Design review of a minibinder against a carrier domain-containing protein

The target was a carrier domain-containing protein, possibly a single domain of it, with the sequence: MPENAELRKVADFLATQPAAAEVTYDDLTRAKTREELGISSLNMILILVNYLKEHTGGTVALKPEWVSRLNDVEGILSVFREIDRESRTAASA

The starting design was a 66-residue minibinder: SSPRIRLLERILRVLERYLRKLKRQLRESSSIINRAEIRRKISNVEEIIDDIRAEIKKLKAEEAAQ

A model of the two together, with the target as the first chain:
Amino acid sequence: MPENAELRKVADFLATQPAAAEVTYDDLTRAKTREELGISSLNMILILVNYLKEHTGGTVALKPEWVSRLNDVEGILSVFREIDRESRTAASA
Amino acid sequence: SSPRIRLLERILRVLERYLRKLKRQLRESSSIINRAEIRRKISNVEEIIDDIRAEIKKLKAEEAAQ
């Protein structure tokens, strides 16, 4: 499979986070669960909060319903994708 | 309190409000499939709330020991 640009973007962001610094692009392609990545539920939420701050300037707020989607890698990627989409919508308003 | 404790307390309040919403939805739902999904979400959120509360307690204890 050729390199996925969205997955590369998430991997690059995780590399900046102490709780996820050892997670690689390859890990994201192979892992099914957050636990396989070695990231705790709490740390994953904190990583998400940092992403919201850094990539949306705080224009997109934490949605609590995202929490139940952070247990698997597909869910994590879907939340990052949703944040990016909402950030683009907020910026054009 | 510290900025990290304040952040965790804000996240905790958001999740506690969501937990109350989920519990209302469970009481109002008659669908077997929907009820199972709602119960799964409640269990997940309760575990995370417990983790956050434990972290806040730990950080407050560390401040008191300084």

All structures and effects described here were predicted by a structural model and, however plausible, have not been verified by experiment.

In round 1, with Y18K, K41R and N44K in the binder, the modelled complex seemed far more loosely bound than the starting baseline. Y18, on the binder's first helix, had rested against target P64 and E65, while K41 and N44, on the second, had grazed the area around target S68. The variant could not be placed reliably. Loss of the aromatic ring was a plausible cause, but the three mutations were not separated.

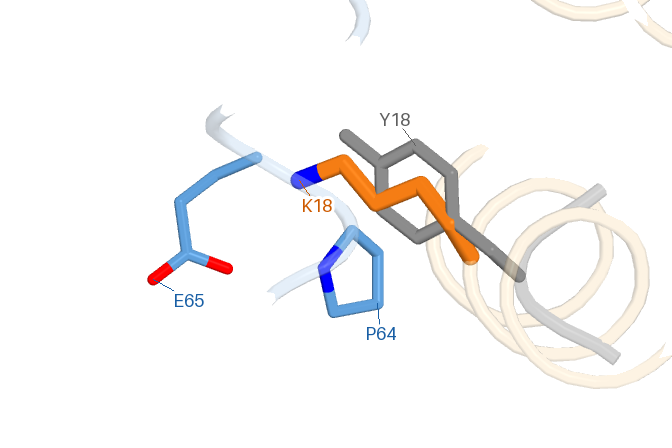
Y18K beside target P64 and E65, with the old side chain in gray, the new one in orange and target residues in blue. Only one of the repeated predictions is pictured each time, with dashes for its possible hydrogen bonds; a bond that most other predictions lack is treated as absent in the text.

Following E55D in round 2, the complex showed greatly impaired predicted binding. E55, on the binder's second helix, had lain against target L42, and with aspartate no dependable binding mode emerged. The charge was unchanged, so the extra methylene of glutamate may have been needed to reach the leucine.

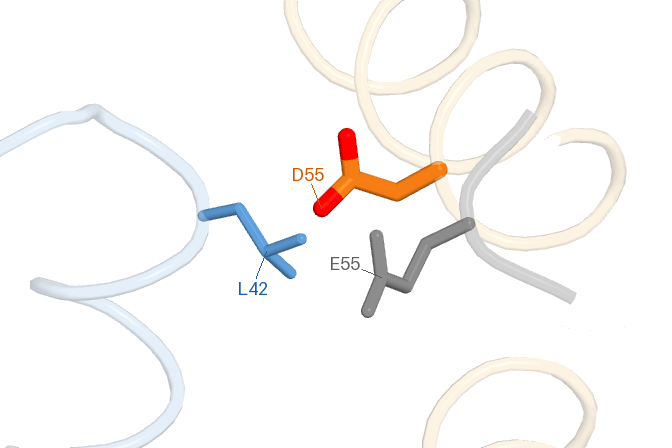
E55D beside target L42.

For L7Y in round 3, the computed binding outlook was strongly negative. L7, on the binder's first helix, had only brushed target L46 and V49, yet tyrosine left the binder's position uncertain. A large ring tipped with a hydroxyl may have been a poor match for these aliphatic side chains.

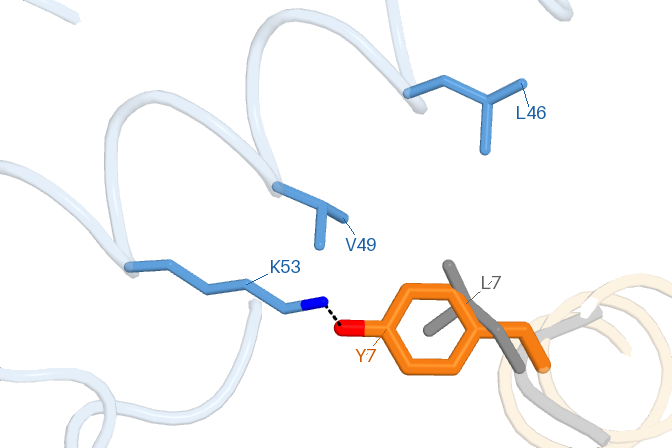
L7Y with target L46, V49 and K53.

Round 4 checked R4M, L8F and I48M in silico, and the set looked like a major downgrade. Binder M4 settled against target L46, and F8 against target L42 and L46, where the original residues had made only glancing contact. Binder M48 kept target S41 and V67 but lost target I45, and binder V45 picked up target S68. The added hydrophobic contact did not pay off, though no single mutation could be blamed.

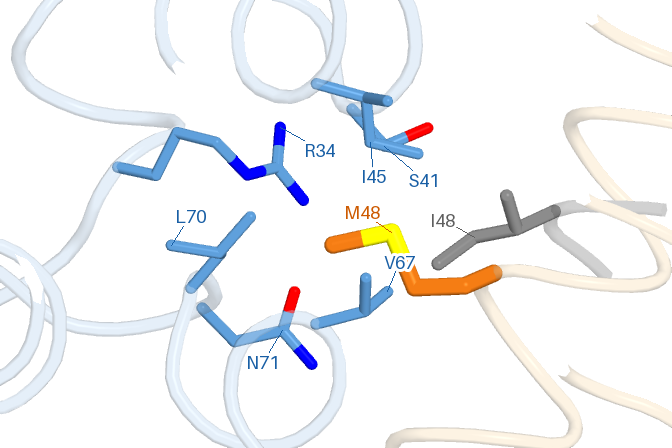
I48M among target R34, S41, I45, V67, L70 and N71.

Introducing V14Y in round 5 was predicted to lower binding sharply. V14, on the binder's first helix, had sat against target P64, and the tyrosine variant found no convincing fit. The rigid ring may have been too bulky for the space beside the proline.

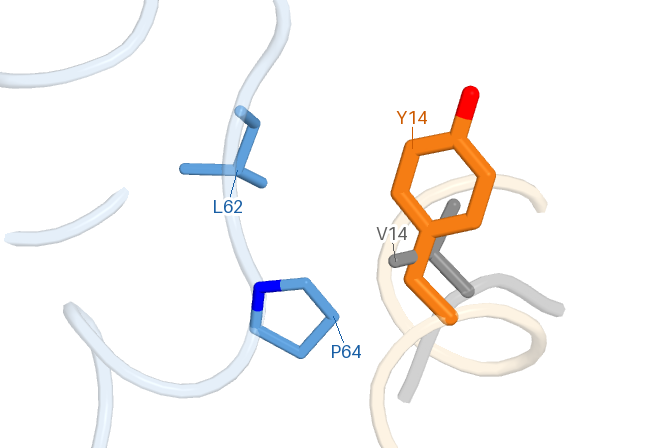
V14Y near target L62 and P64.

With L8Q, I48F and I52F in round 6, the modelled complex seemed much more loosely bound. Binder Q8 stayed at the fringe of target L42 and L46. F48 kept the isoleucine's partners and added target L70, while F52 pressed on target L42 and I45. Binder D51 gained a hydrogen bond to target S41, but binder L15 lost target P64. The two rings on the second helix may have shifted the seating of the first, although their effect was not isolated.

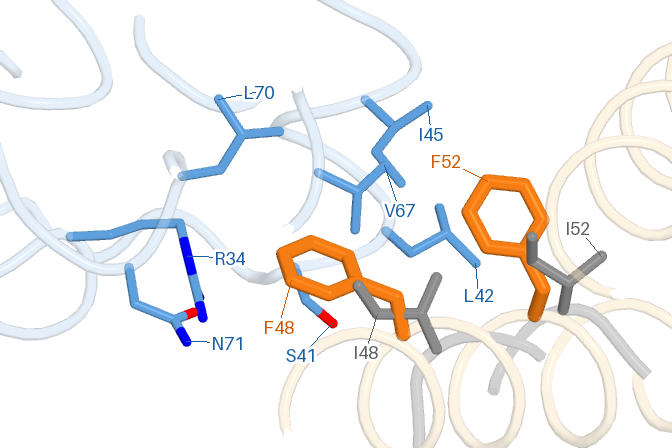
I48F and I52F among target R34, S41, L42, I45, V67, L70 and N71.

Following L15K in round 7, predicted binding was severely impaired. Binder L15 had nestled against target P64 and V67, and the lysine variant had no trustworthy placement. Burying a charge against nonpolar residues costs it its hydration and offers no partner in return, which probably explained the loss.

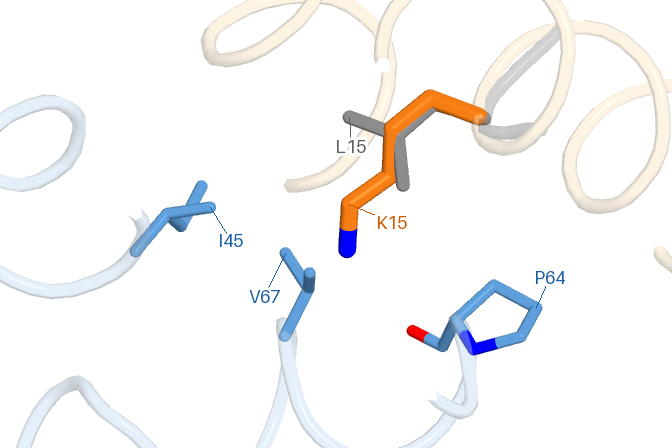
L15K, laid onto the earlier design's pose, with target I45, P64 and V67.

The computed outlook for L7F in round 8 was strongly negative. The ring engaged target L46 and V49 more fully than leucine had, binder V45 met target S68, and binder D51 hydrogen-bonded to target S41. However, binder I11 lost target I45, and binder E47 came near the like-charged target E35. Taken with L7Y, this suggested that an aromatic ring at position 7 disturbed the wider fit even without a hydroxyl.

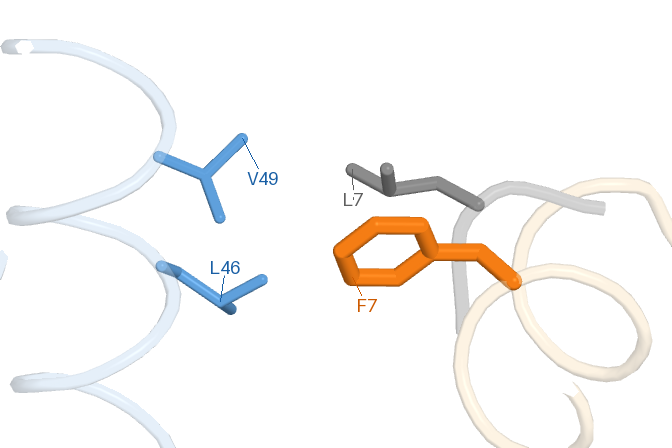
L7F beside target L46 and V49.

Checked in silico in round 9, I11G, L15I and K41V looked like a large downgrade. Binder I11 had lain against target I45 and L62, L15 against target P64 and V67, and K41 lightly against target S68. No reliable complex emerged. Glycine removes a hydrophobic side chain and tends to destabilize helices, making it a natural suspect, but either other mutation could have contributed.

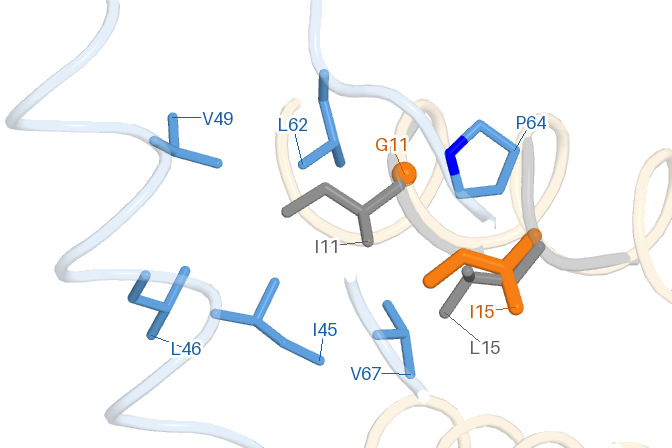
I11G and L15I, laid onto the earlier design's pose, with target I45, L46, V49, L62, P64 and V67.

Introducing Y18I in round 10 was expected to lower binding greatly. Without the tyrosine that had covered target P64 and E65, the binder had no settled position. Aromatic rings stack well on proline, and hydrophobicity alone was apparently no substitute for that flat face.

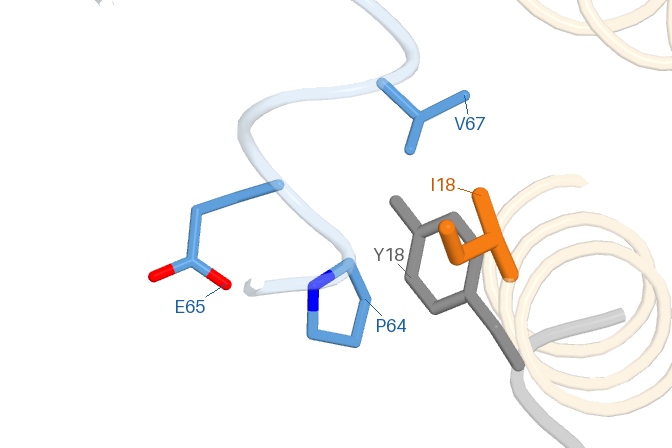
Y18I with target P64, E65 and V67.

With L8I in round 11, the modelled complex seemed more loosely bound. Leucine had skimmed target L42 and L46, whereas isoleucine leaned firmly on L42. Binder I52 also closed on target L42, and binder D51 hydrogen-bonded to target S41. These apparent gains did not explain the decline.

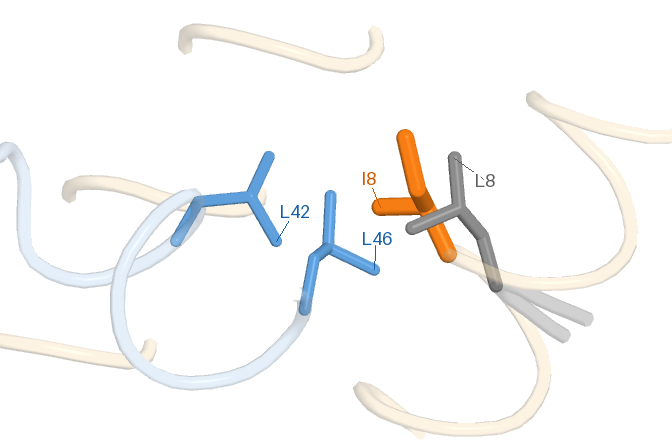
L8I beside target L42 and L46.

Following R4V in round 12, the complex showed heavily impaired binding in the prediction. Binder R4 had only grazed target L46, so its contacts hardly accounted for a variant that could not be positioned with any certainty. Valine's low helix propensity was one possible factor.

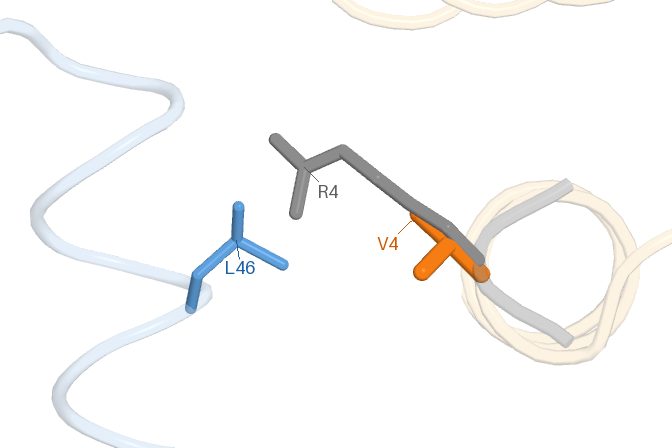
R4V beside target L46.

For K41F, D51I and E55A in round 13, the computed outlook was strongly negative. Binder K41 had been marginally in touch with target S68, and D51 with target L42, on which binder E55 had rested. The variant's binding mode was unresolved. Shortening residue 55 had already proved costly in round 2 and may have been so again, though the mutations were confounded. The starting design remained the baseline.

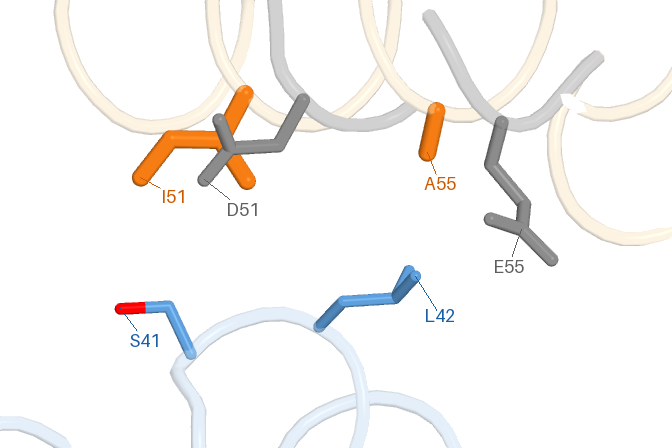
E55A and D51I near target S41 and L42.

Round 14 checked I48S in silico, and it looked like an upgrade. Isoleucine had pressed against target S41, I45 and V67, and serine exchanged that packing for a hydrogen bond to target S41. Along the second helix, binder N44 now met target N71, binder V45 met target S68, and binder E47 formed a salt bridge with target R34. A small polar residue probably let this helix settle against the polar side of the site, consistent with the poor showing of the variants containing M48 or F48. The I48S design became the baseline.

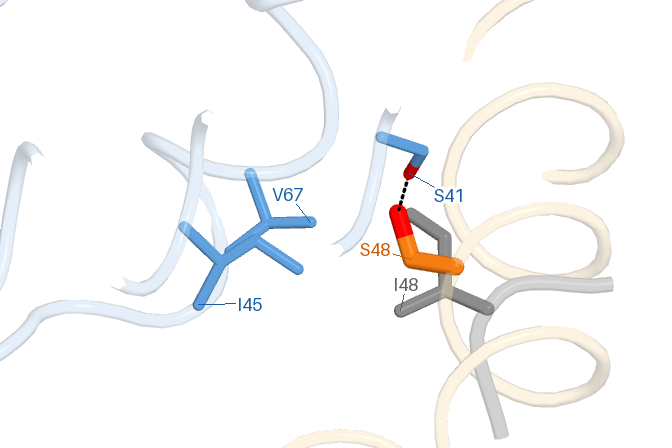
I48S with target S41, I45 and V67.

Introducing V14M in round 15 was predicted to raise binding greatly. Valine had reached only target P64, while methionine kept that contact and extended to target L62. Its flexible, unbranched chain could presumably follow a surface that had not accommodated tyrosine. V14M joined I48S in the baseline.

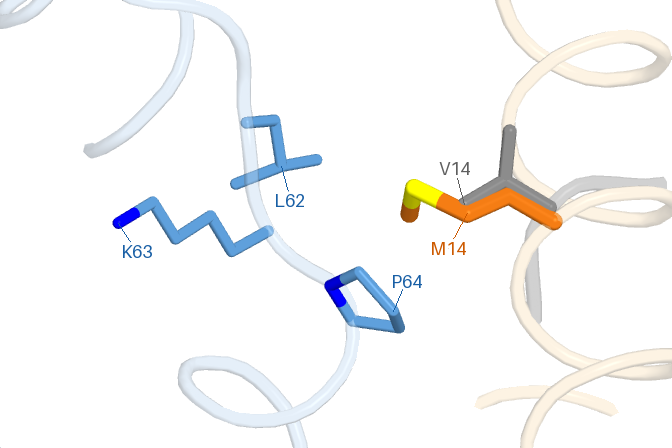
V14M beside target L62, K63 and P64.

With M14F in round 16, the modelled complex seemed far more loosely bound. Phenylalanine retained target L62 and P64 and added target K63, so lost contacts were not the explanation. As with tyrosine, a rigid ring may have fitted poorly where the target's loop entered a helix. Methionine was kept.

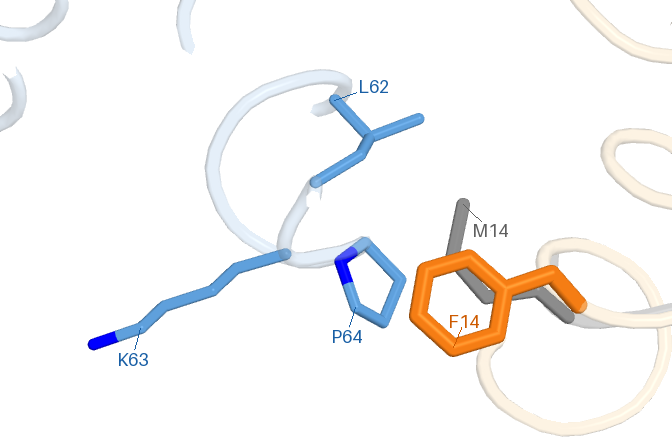
M14F beside target L62, K63 and P64.

Following R4E, K41Q and N44D in round 17, predicted binding was impaired. Binder E4 made no lasting contact, while Q41 lay against target S68 as lysine did in this baseline. Binder N44 had hydrogen-bonded to both the backbone of target S68 and target N71, but D44 held only N71. Binder V45 also lost target S68, and binder E47 its hydrogen bond to target N71. Aspartate lacks the amide that can donate to a backbone carbonyl, a plausible cause that was not tested alone.

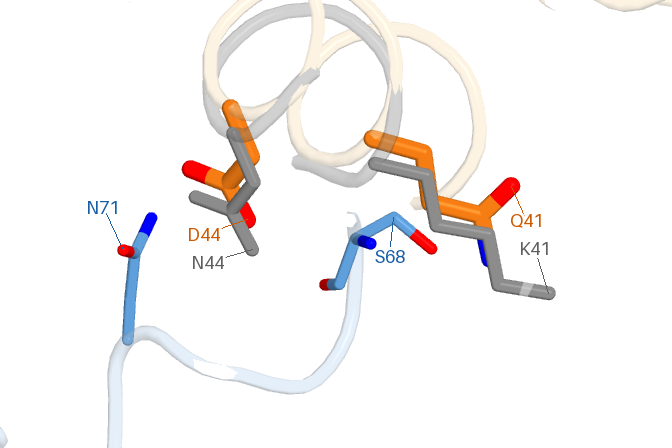
N44D and K41Q near target S68 and N71.

For Y18I in round 18, now on the baseline carrying S48 and M14, the computed outlook was strongly negative. Binder Y18 had still covered target P64 and E65, and its replacement again left no credible placement. Gains elsewhere had apparently not made the tyrosine dispensable.

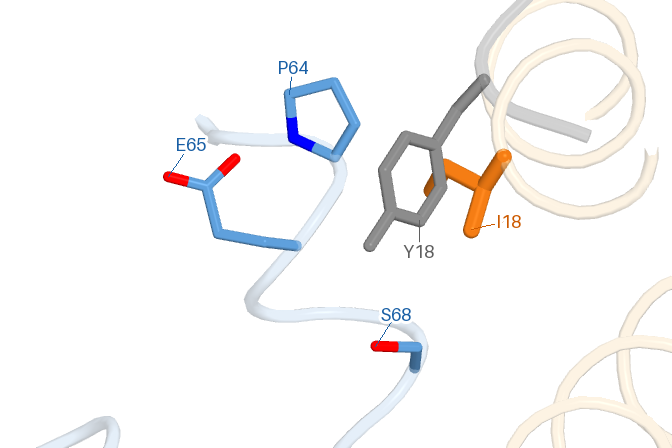
Y18I with target P64, E65 and S68.

Checked in silico in round 19, R4Y, I38L and D51E looked like an upgrade. Binder Y4 lay against target L46, which arginine had only brushed, and residue 38 had no consistent target contact before or after. Where D51 had scarcely reached target S41 and L42, E51 hydrogen-bonded to the backbone of both and rested against S41. The longer side chain probably brought its carboxylate to the free amide groups at the start of that target helix. Credit could not be divided among the mutations, and all three were carried forward.

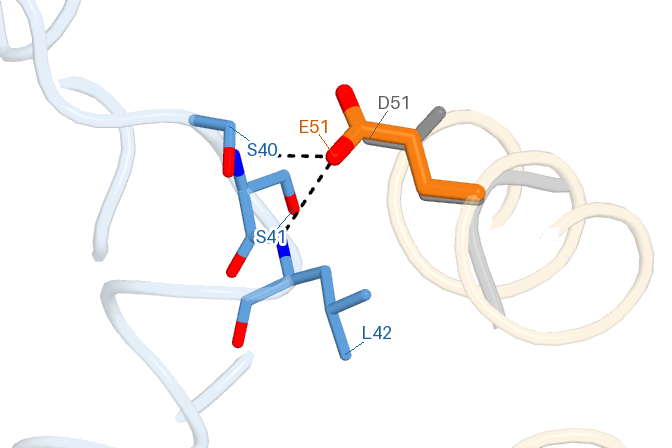
D51E near target S40, S41 and L42.

The round 19 design was the best overall, combining R4Y, V14M, I38L, I48S and D51E. It was predicted to bind far better than the start, and its interface was modelled with confidence.

Its sequence was: SSPYIRLLERILRMLERYLRKLKRQLRESSSIINRAELRRKISNVEESIDEIRAEIKKLKAEEAAQ

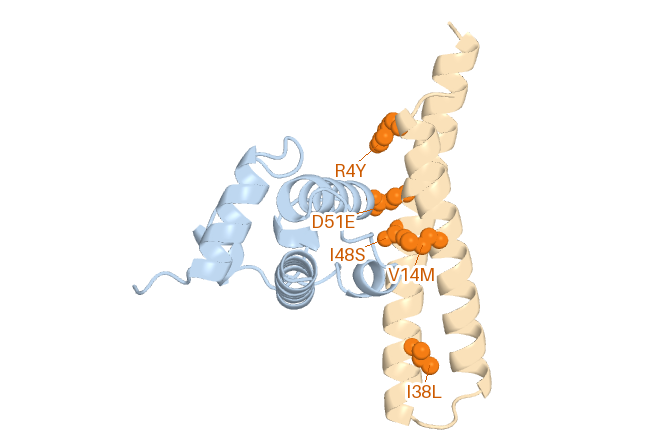
The whole final complex, with the target in pale blue, the binder in pale orange and side chains that differ from the start as orange spheres.

The predictions favored a binder with one hydrophobic helix face and one largely polar one. On the first helix, this meant aliphatic I11 against target I45 and L62, flexible M14 across target L62 and P64, L15 against target P64 and V67, and aromatic Y18 over target P64 and E65. Leucine remained preferred at binder positions 7 and 8. Y4 against target L46 was supported only as part of a group.

On the second helix, the predictions favored small, polar S48 bonded to target S41, and a full-length glutamate at 55 against target L42. The best model also had the amide of binder N44 bonded to target S68 and N71, binder E47 paired with target R34, binder K41 and V45 against target S68, and binder E51 reaching the backbone of target S41 and L42, though none of these was tested singly.

The predictions disfavored aromatic rings at binder positions 7 and 14, lysine at 15, valine at 4, replacing Y18 and shortening E55. Large hydrophobic residues at 48, glycine at 11 and aspartate at 44 appeared only in losing combinations. Extra contact alone was a poor guide, since several variants touched more of the target and were still predicted to bind worse.